Designing a minibinder against an Arabidopsis RNA helicase

How can a small helical protein hold on to a surface that mixes oily side chains with charges and exposed backbone? Covering the oily parts releases water, but any polar group buried along with them needs a new partner. Our target is the ATP-binding domain of DEAD-box ATP-dependent RNA helicase 11 from Arabidopsis thaliana.

Target sequence: IPILLAERDLMACAQTGSGKTAAFCFPIISGIMKDQHVERPRGSRAVYPFAVILSPTRELACQIHDEAKKFSYQTGVKVVVAYGGTPIHQQLRELERGCDILVATPGRLNDLLERARVSMQMIRFLALDEADRMLDMGFEPQIRKIVEQMDMPPRGVRQTMLFSATFPSQIQRLAADFMSNYIFL

Starting binder, 84 residues: SSEPYRRATELFYYLLYYLKKQGTNEEVEREMRELMDAVGGNPRLARLMIYAVRSYIEENRGQISPENAKLVEELLDELERAIQ

All structures and outcomes here are computed predictions, and real binding may differ. Each candidate is compared with the template, the best design so far, and its mutations are kept only if it becomes the new template. Residues belong to the binder unless marked as the target's.

Problem: What follows from F12R and Y13K in the first helix, with L48G and E59I in the third?

Solution: The candidate is far inferior by the score and cannot be placed reliably on the target. In the template, Phe12 and Leu48 both lie against target Phe26, Tyr13 covers target Pro27, and Glu59 hydrogen-bonds to target Ser18. Adding charges to a nonpolar patch while removing the leucine side chain probably dismantles the packing.

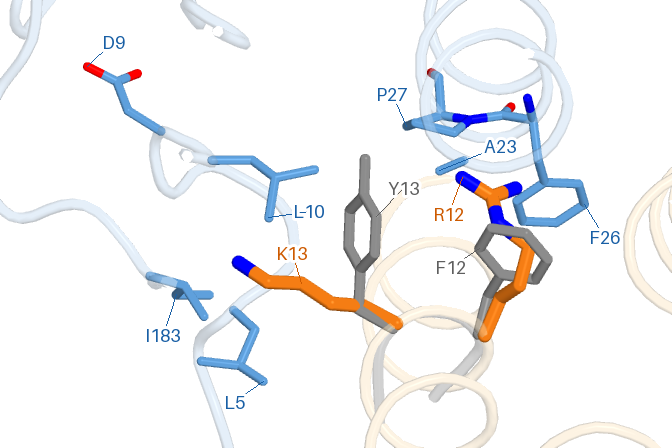
Y13K and F12R overlaid on the template's pose, with old side chains gray, new ones orange, and target residues, including Phe26 and Pro27, blue. Each close-up shows one of several predicted models, with close polar atoms joined by dashes; the text follows the consensus of the predictions, so the two can differ.

Problem: How does the binder respond to E10R, Y51F and N60Y?

Solution: It is about level with the template. Arg10 keeps contact with target Ala6 but loses the glutamate's hydrogen bonds to the backbone of target Leu4 and Leu5. Phe51 meets target Lys70 and Phe71 as tyrosine does, and Tyr60 settles against target Gly19. Gains and losses may cancel.

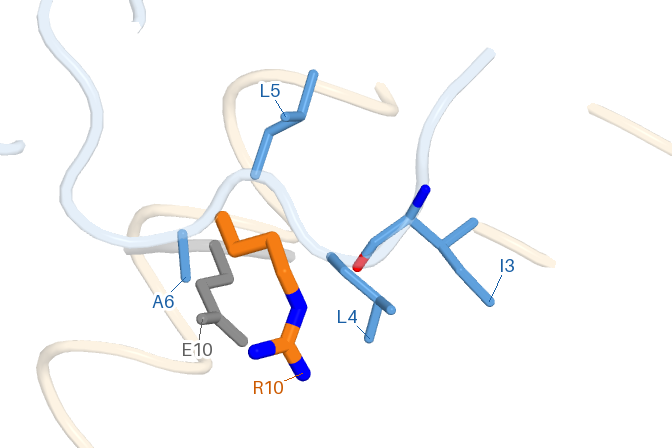
E10R beside target Ile3, Leu4, Leu5 and Ala6.

Problem: What if we pair Y13I with L48F?

Solution: By the score the pair is inferior, and its binding mode is uncertain. Isoleucine cannot supply the hydrogen bond from the Tyr13 side chain to the backbone of target Ala23. Leu48 fits among target Phe26, Ile29, Ser30 and Phe71, where a rigid ring may be too bulky, though either mutation could be responsible.

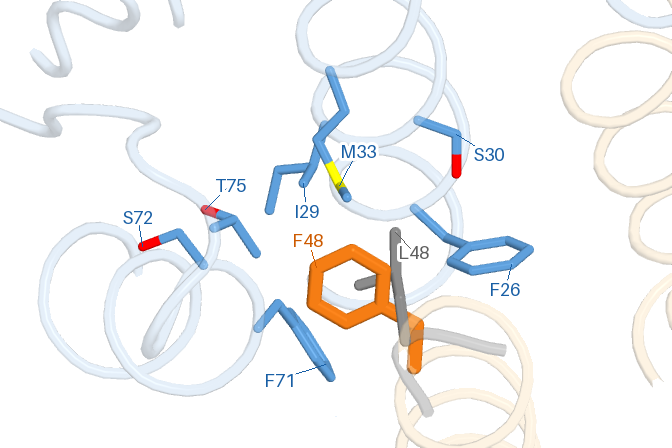
L48F among target Phe26, Ile29, Ser30 and Phe71.

Problem: How do R44H, L45Y, L48F and E59R, all in the third helix, fare together?

Solution: They leave the candidate far inferior, with no dependable placement. In the template, Arg44 hydrogen-bonds to the backbone of target Gln74, and both leucines touch target Phe26. Crowding that ring with larger neighbors is a plausible cause, and L48F is again involved.

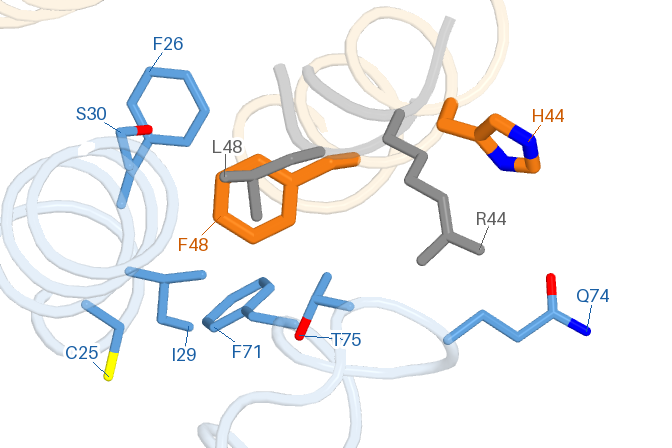
L48F and R44H near target Phe26, Phe71 and Gln74.

Problem: What happens with Y5D, R6H and Y13V in the first helix?

Solution: The score hardly moves. Asp5 retains target Lys34 but gives up target Ser30 and Met33, while His6 gains a hydrogen bond to that lysine. Val13 trades the tyrosine's broad contacts for target Ile183, suggesting that a small nonpolar residue can serve here.

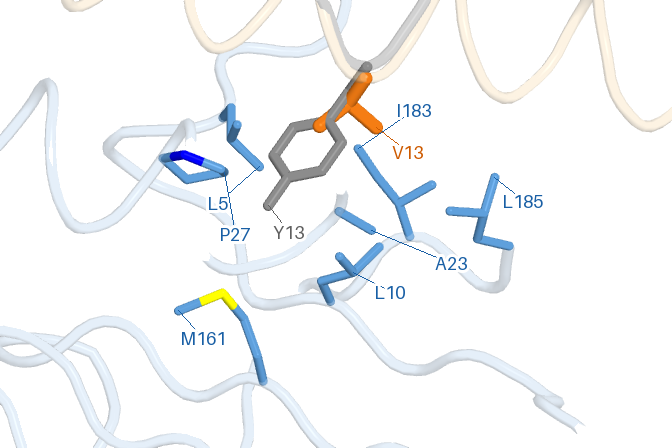
Y13V with target Leu10, Pro27, Ile183 and Leu185.

Problem: Where do T9R, F12I and L48K take the design?

Solution: This candidate is far inferior by the score, and no trustworthy complex emerges. The template's compact Thr9 sits against target Ala6 and Pro27 and hydrogen-bonds to target Ser30. Long charged side chains at 9 and 48 are probably hard to bury, and F12I also removes a ring from beside target Phe26.

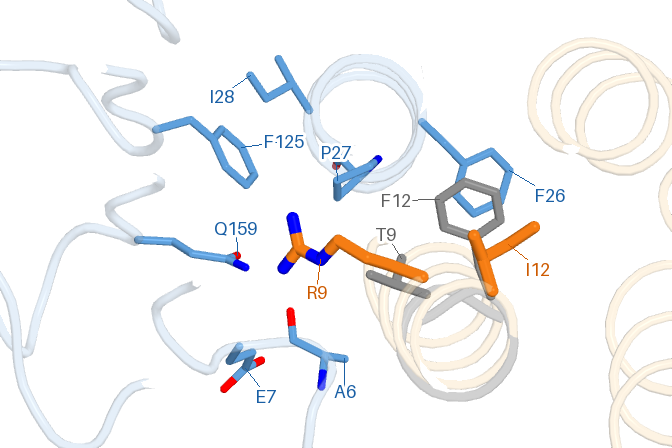
T9R and F12I overlaid on the template's pose, near target Ala6, Phe26 and Pro27.

Problem: What do two isoleucines, Y14I and M49I, do?

Solution: Candidate and template come out about equal. Ile14 touches target Ile1 in place of the tyrosine's packing and backbone hydrogen bonds at target Pro2 and Ile3, so those bonds seem dispensable. Ile49 takes over the methionine's contact with target Phe26.

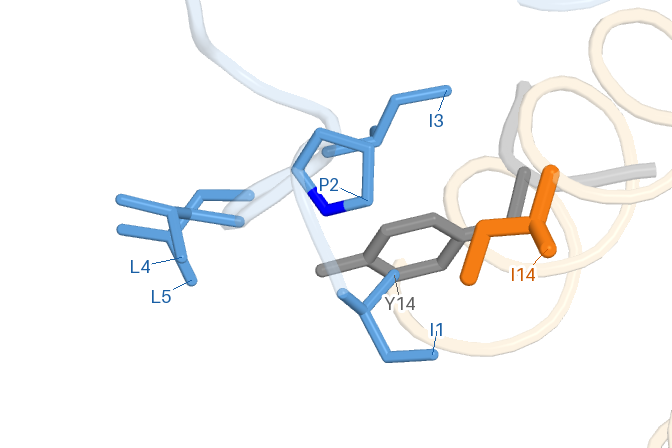
Y14I beside target Ile1, Pro2, Ile3 and Leu5.

Problem: What should we expect of Y14F, Y17L, M49L and Y51F?

Solution: The result is far superior by the score and becomes the template. Where Tyr17 has no lasting contact, Leu17 nestles against target Ile183 and Leu185, a natural match of aliphatic side chains. Phe14 only grazes target Leu5, Leu49 and Phe51 keep their predecessors' partners, and Tyr13 gains a hydrogen bond to target Gln159. The new packing at 17 is an attractive explanation, but the gain belongs to the group.

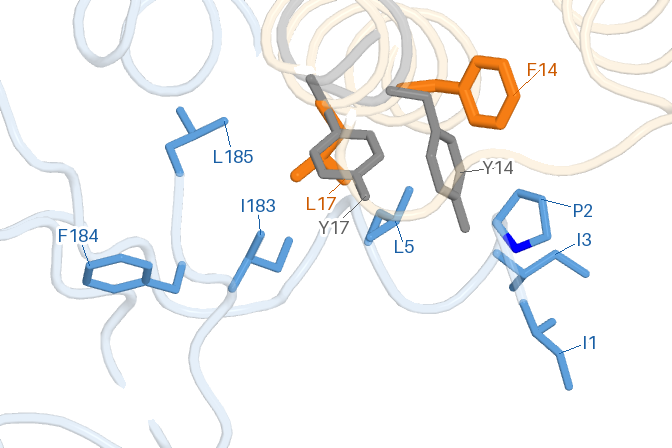
Y14F and Y17L with target Leu5, Ile183 and Leu185.

Problem: How does this template take Y5P, Q22M, L48F and L49D?

Solution: It becomes far inferior, and its position on the target is unresolved. Asp49 puts a charge where leucine touches target Phe26, next to another Phe48. Proline removes the Tyr5 ring, and methionine lacks the amide of Gln22, a loop residue that hydrogen-bonds to the backbone of target Phe184. Any of these could contribute.

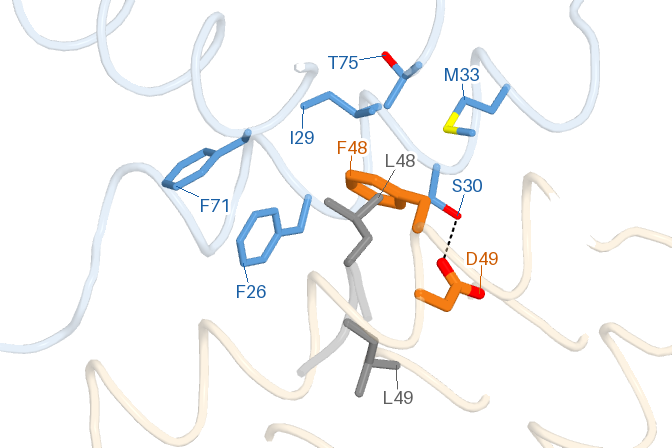
L48F and L49D near target Phe26, Ile29 and Phe71.

Problem: What comes of Y5L, E10A and Y56I?

Solution: The score marks this candidate as inferior. Leu5 loses the tyrosine's contact with target Met33, and Ala10 no longer reaches target Pro2. Ile56 sits more closely on target Gly19 and Ala22, but Tyr13 slips away from target Leu5 and Ile183. Thinner packing along the first helix may be the cost.

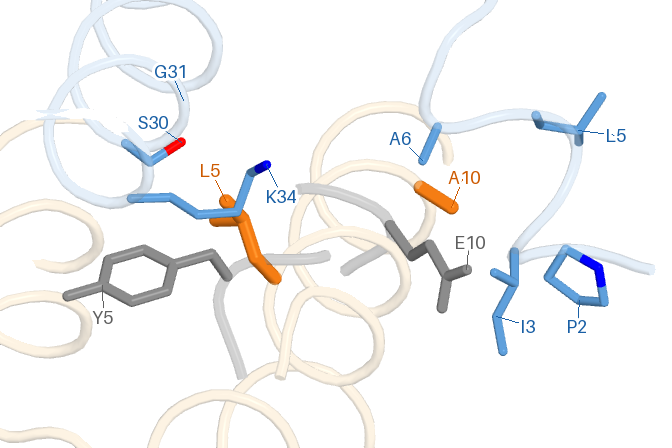
Y5L and E10A with target Pro2, Ala6, Ser30 and Lys34.

Problem: Suppose the first helix receives A8I, E10R and Y13Q. What then?

Solution: We get a far inferior candidate. Ile8 still meets target Phe26, and Arg10 lies against target Pro2 and Ile3. Gln13 hydrogen-bonds to the backbone of target Leu5 and Ala6, but abandons the tyrosine's packing on target Leu5, Pro27 and Ile183 and its bond to target Gln159. The new polar contacts apparently cannot replace that nonpolar cover.

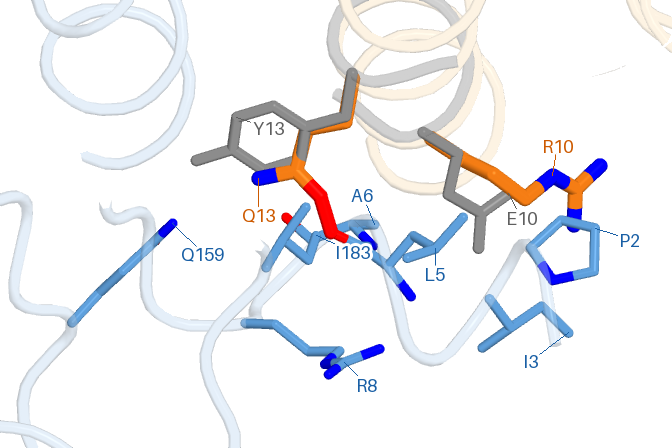
Y13Q and E10R near target Pro2, Leu5, Ala6 and Gln159.

Problem: What is the effect of P43V, L45F and P66A?

Solution: Superior by the score, this candidate is the next template. Leu45 touches target Phe26, whereas Phe45 spreads over target Ser30, Met33 and Lys34, though Arg44 loses its bond to target Gln74. Positions 43 and 66 make no steady contact before or after, but replacing their prolines could affect the third and fourth helices.

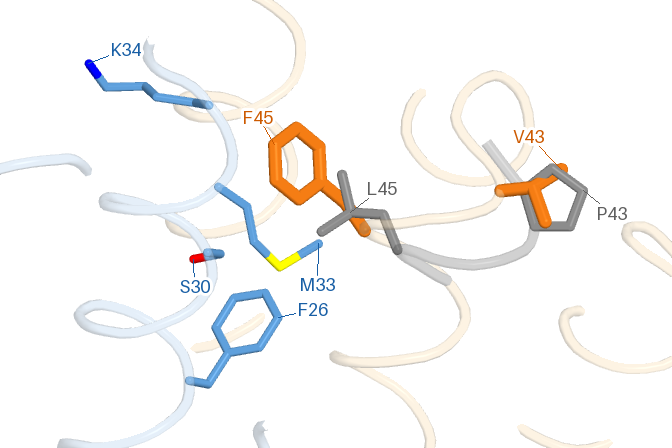
L45F and P43V with target Phe26, Ser30, Met33 and Lys34.

Problem: How about two lysines, L16K and E59K?

Solution: They make the design far inferior by the score, with no reliable docking. Glu59 lies near target Glu67, so reversing its charge might seem helpful. Leu16, however, rests on target Ala23 and Leu185, and burying a lysine there probably outweighs any relief.

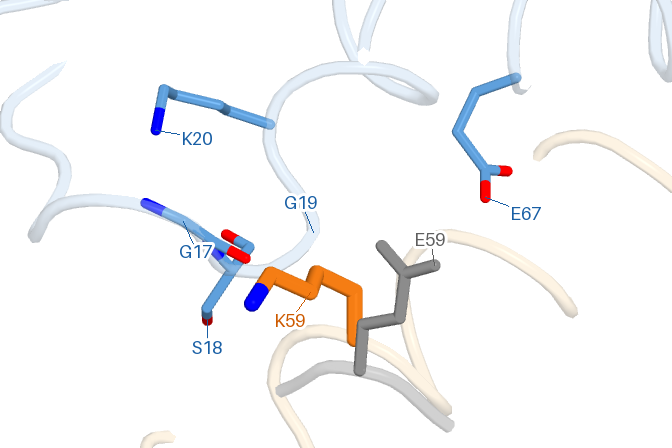
E59K overlaid on the template's pose, near target Gly19, Lys20 and Glu67.

Problem: What do R7A and K20H bring to the first helix?

Solution: The candidate is superior, and both mutations are carried forward. Arg7 leans on target Ile1 and binder Lys20 on target Leu185, while their replacements only brush the surface. Tyr56 gains contact with target Lys20. Less positive charge near that lysine may help, but the contacts do not clearly explain the gain.

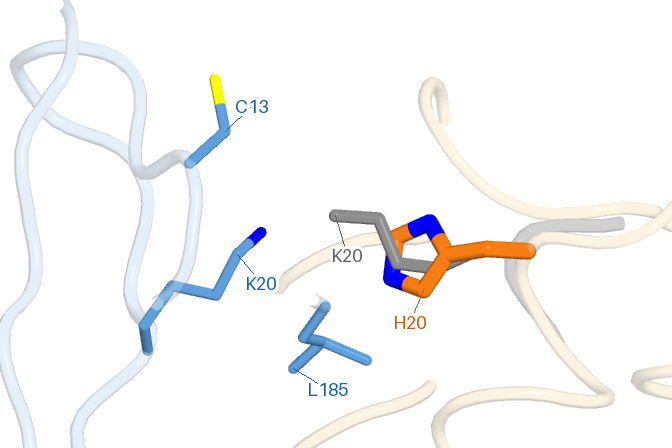
Binder K20H beside target Cys13, Lys20 and Leu185.

Problem: How does Y13I fare when its partner is R44K?

Solution: By the score, little changes. Ile13 keeps only target Leu5 from the tyrosine's contacts, and Lys44 loosens the arginine's contact with target Met33. This tolerance points to L48F as the trouble in the earlier pairing, although the template has since changed.

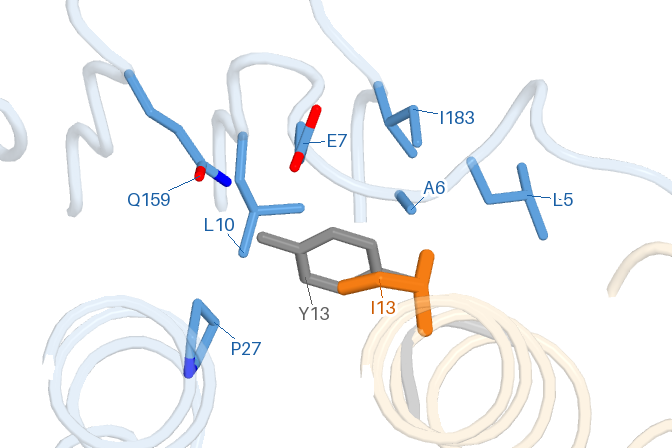
Y13I among target Leu5, Pro27, Gln159 and Ile183.

Problem: What results from three charged mutations, S2D, F14K and S55R?

Solution: This set is superior by the score and enters the template. Both serines scarcely reach the target. Asp2 now forms a salt bridge with target Lys34, despite nearby target Glu7 and Asp35, while Arg55 pairs with target Glu67 and lies along target Phe71. Lys14 largely lets go of target Leu5. Complementary charges at the rim plausibly account for the gain.

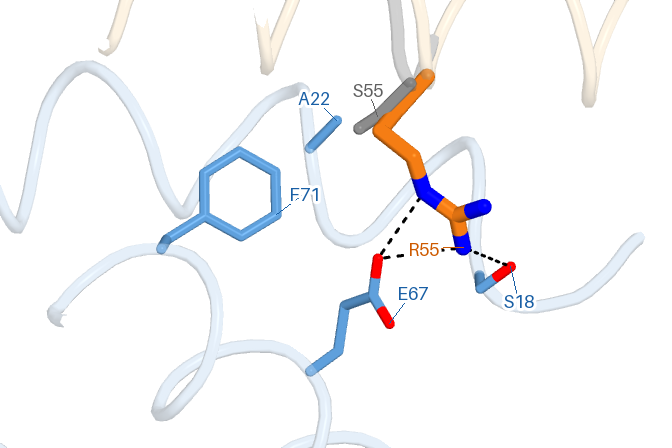
S55R with target Ala22, Glu67 and Phe71.

Problem: What if L17Y and F45L restore two starting residues?

Solution: The candidate is far inferior by the score. Tyr17 merely skims target Leu185, where leucine engages target Leu5, Ile183 and Leu185. Leu45 returns to target Phe26, leaving target Ser30 and Met33, and the Asp2 salt bridge disappears. At least one of Leu17 and Phe45 matters, though we cannot divide the credit.

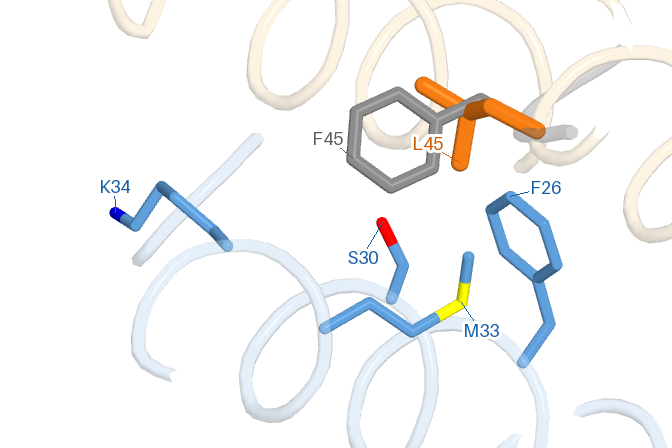
F45L near target Phe26, Ser30 and Met33.

The best design overall is the template that gains S2D, F14K and S55R. It also carries R7A, Y17L, K20H, P43V, L45F, M49L, Y51F and P66A. It is far superior to the start by the score, and its interface is predicted with confidence.

Final sequence: SDEPYRAATELFYKLLLYLHKQGTNEEVEREMRELMDAVGGNVRFARLLIFAVRRYIEENRGQISAENAKLVEELLDELERAIQ

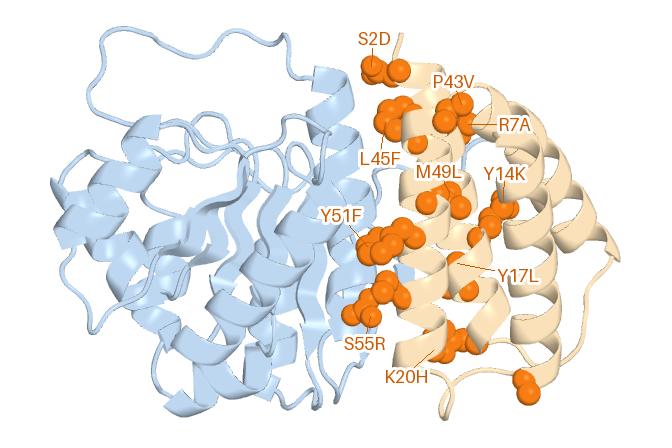
The final complex, with the target pale blue, the binder pale orange, and side chains that differ from the start as orange spheres.

So what does this target want? The predictions favor a nonpolar center supplied by the first and third helices. Thr9, Phe12, Leu48, Leu49 and Ala52 surround target Phe26, with Phe51 against target Phe71. Aliphatic Leu16 and Leu17 extend the cover to target Ile183 and Leu185, and aromatic Phe45 reaches target Met33. Position 13 keeps tyrosine, though candidates with valine or isoleucine there can hold level, and position 14 accepts varied chemistry. At the rim, the favored design sets an acid at 2 against target Lys34 and a base at 55 against target Glu67.

The predictions disfavor candidates with charges at 9, 12, 13, 16, 48 or 49, with glutamine at 13, or with any tested replacement for Leu48, even nonpolar phenylalanine. These warnings are inferred from mutations made in groups. Together they suggest that better predicted binding comes from a closely fitted oily center, with charges kept to its edge.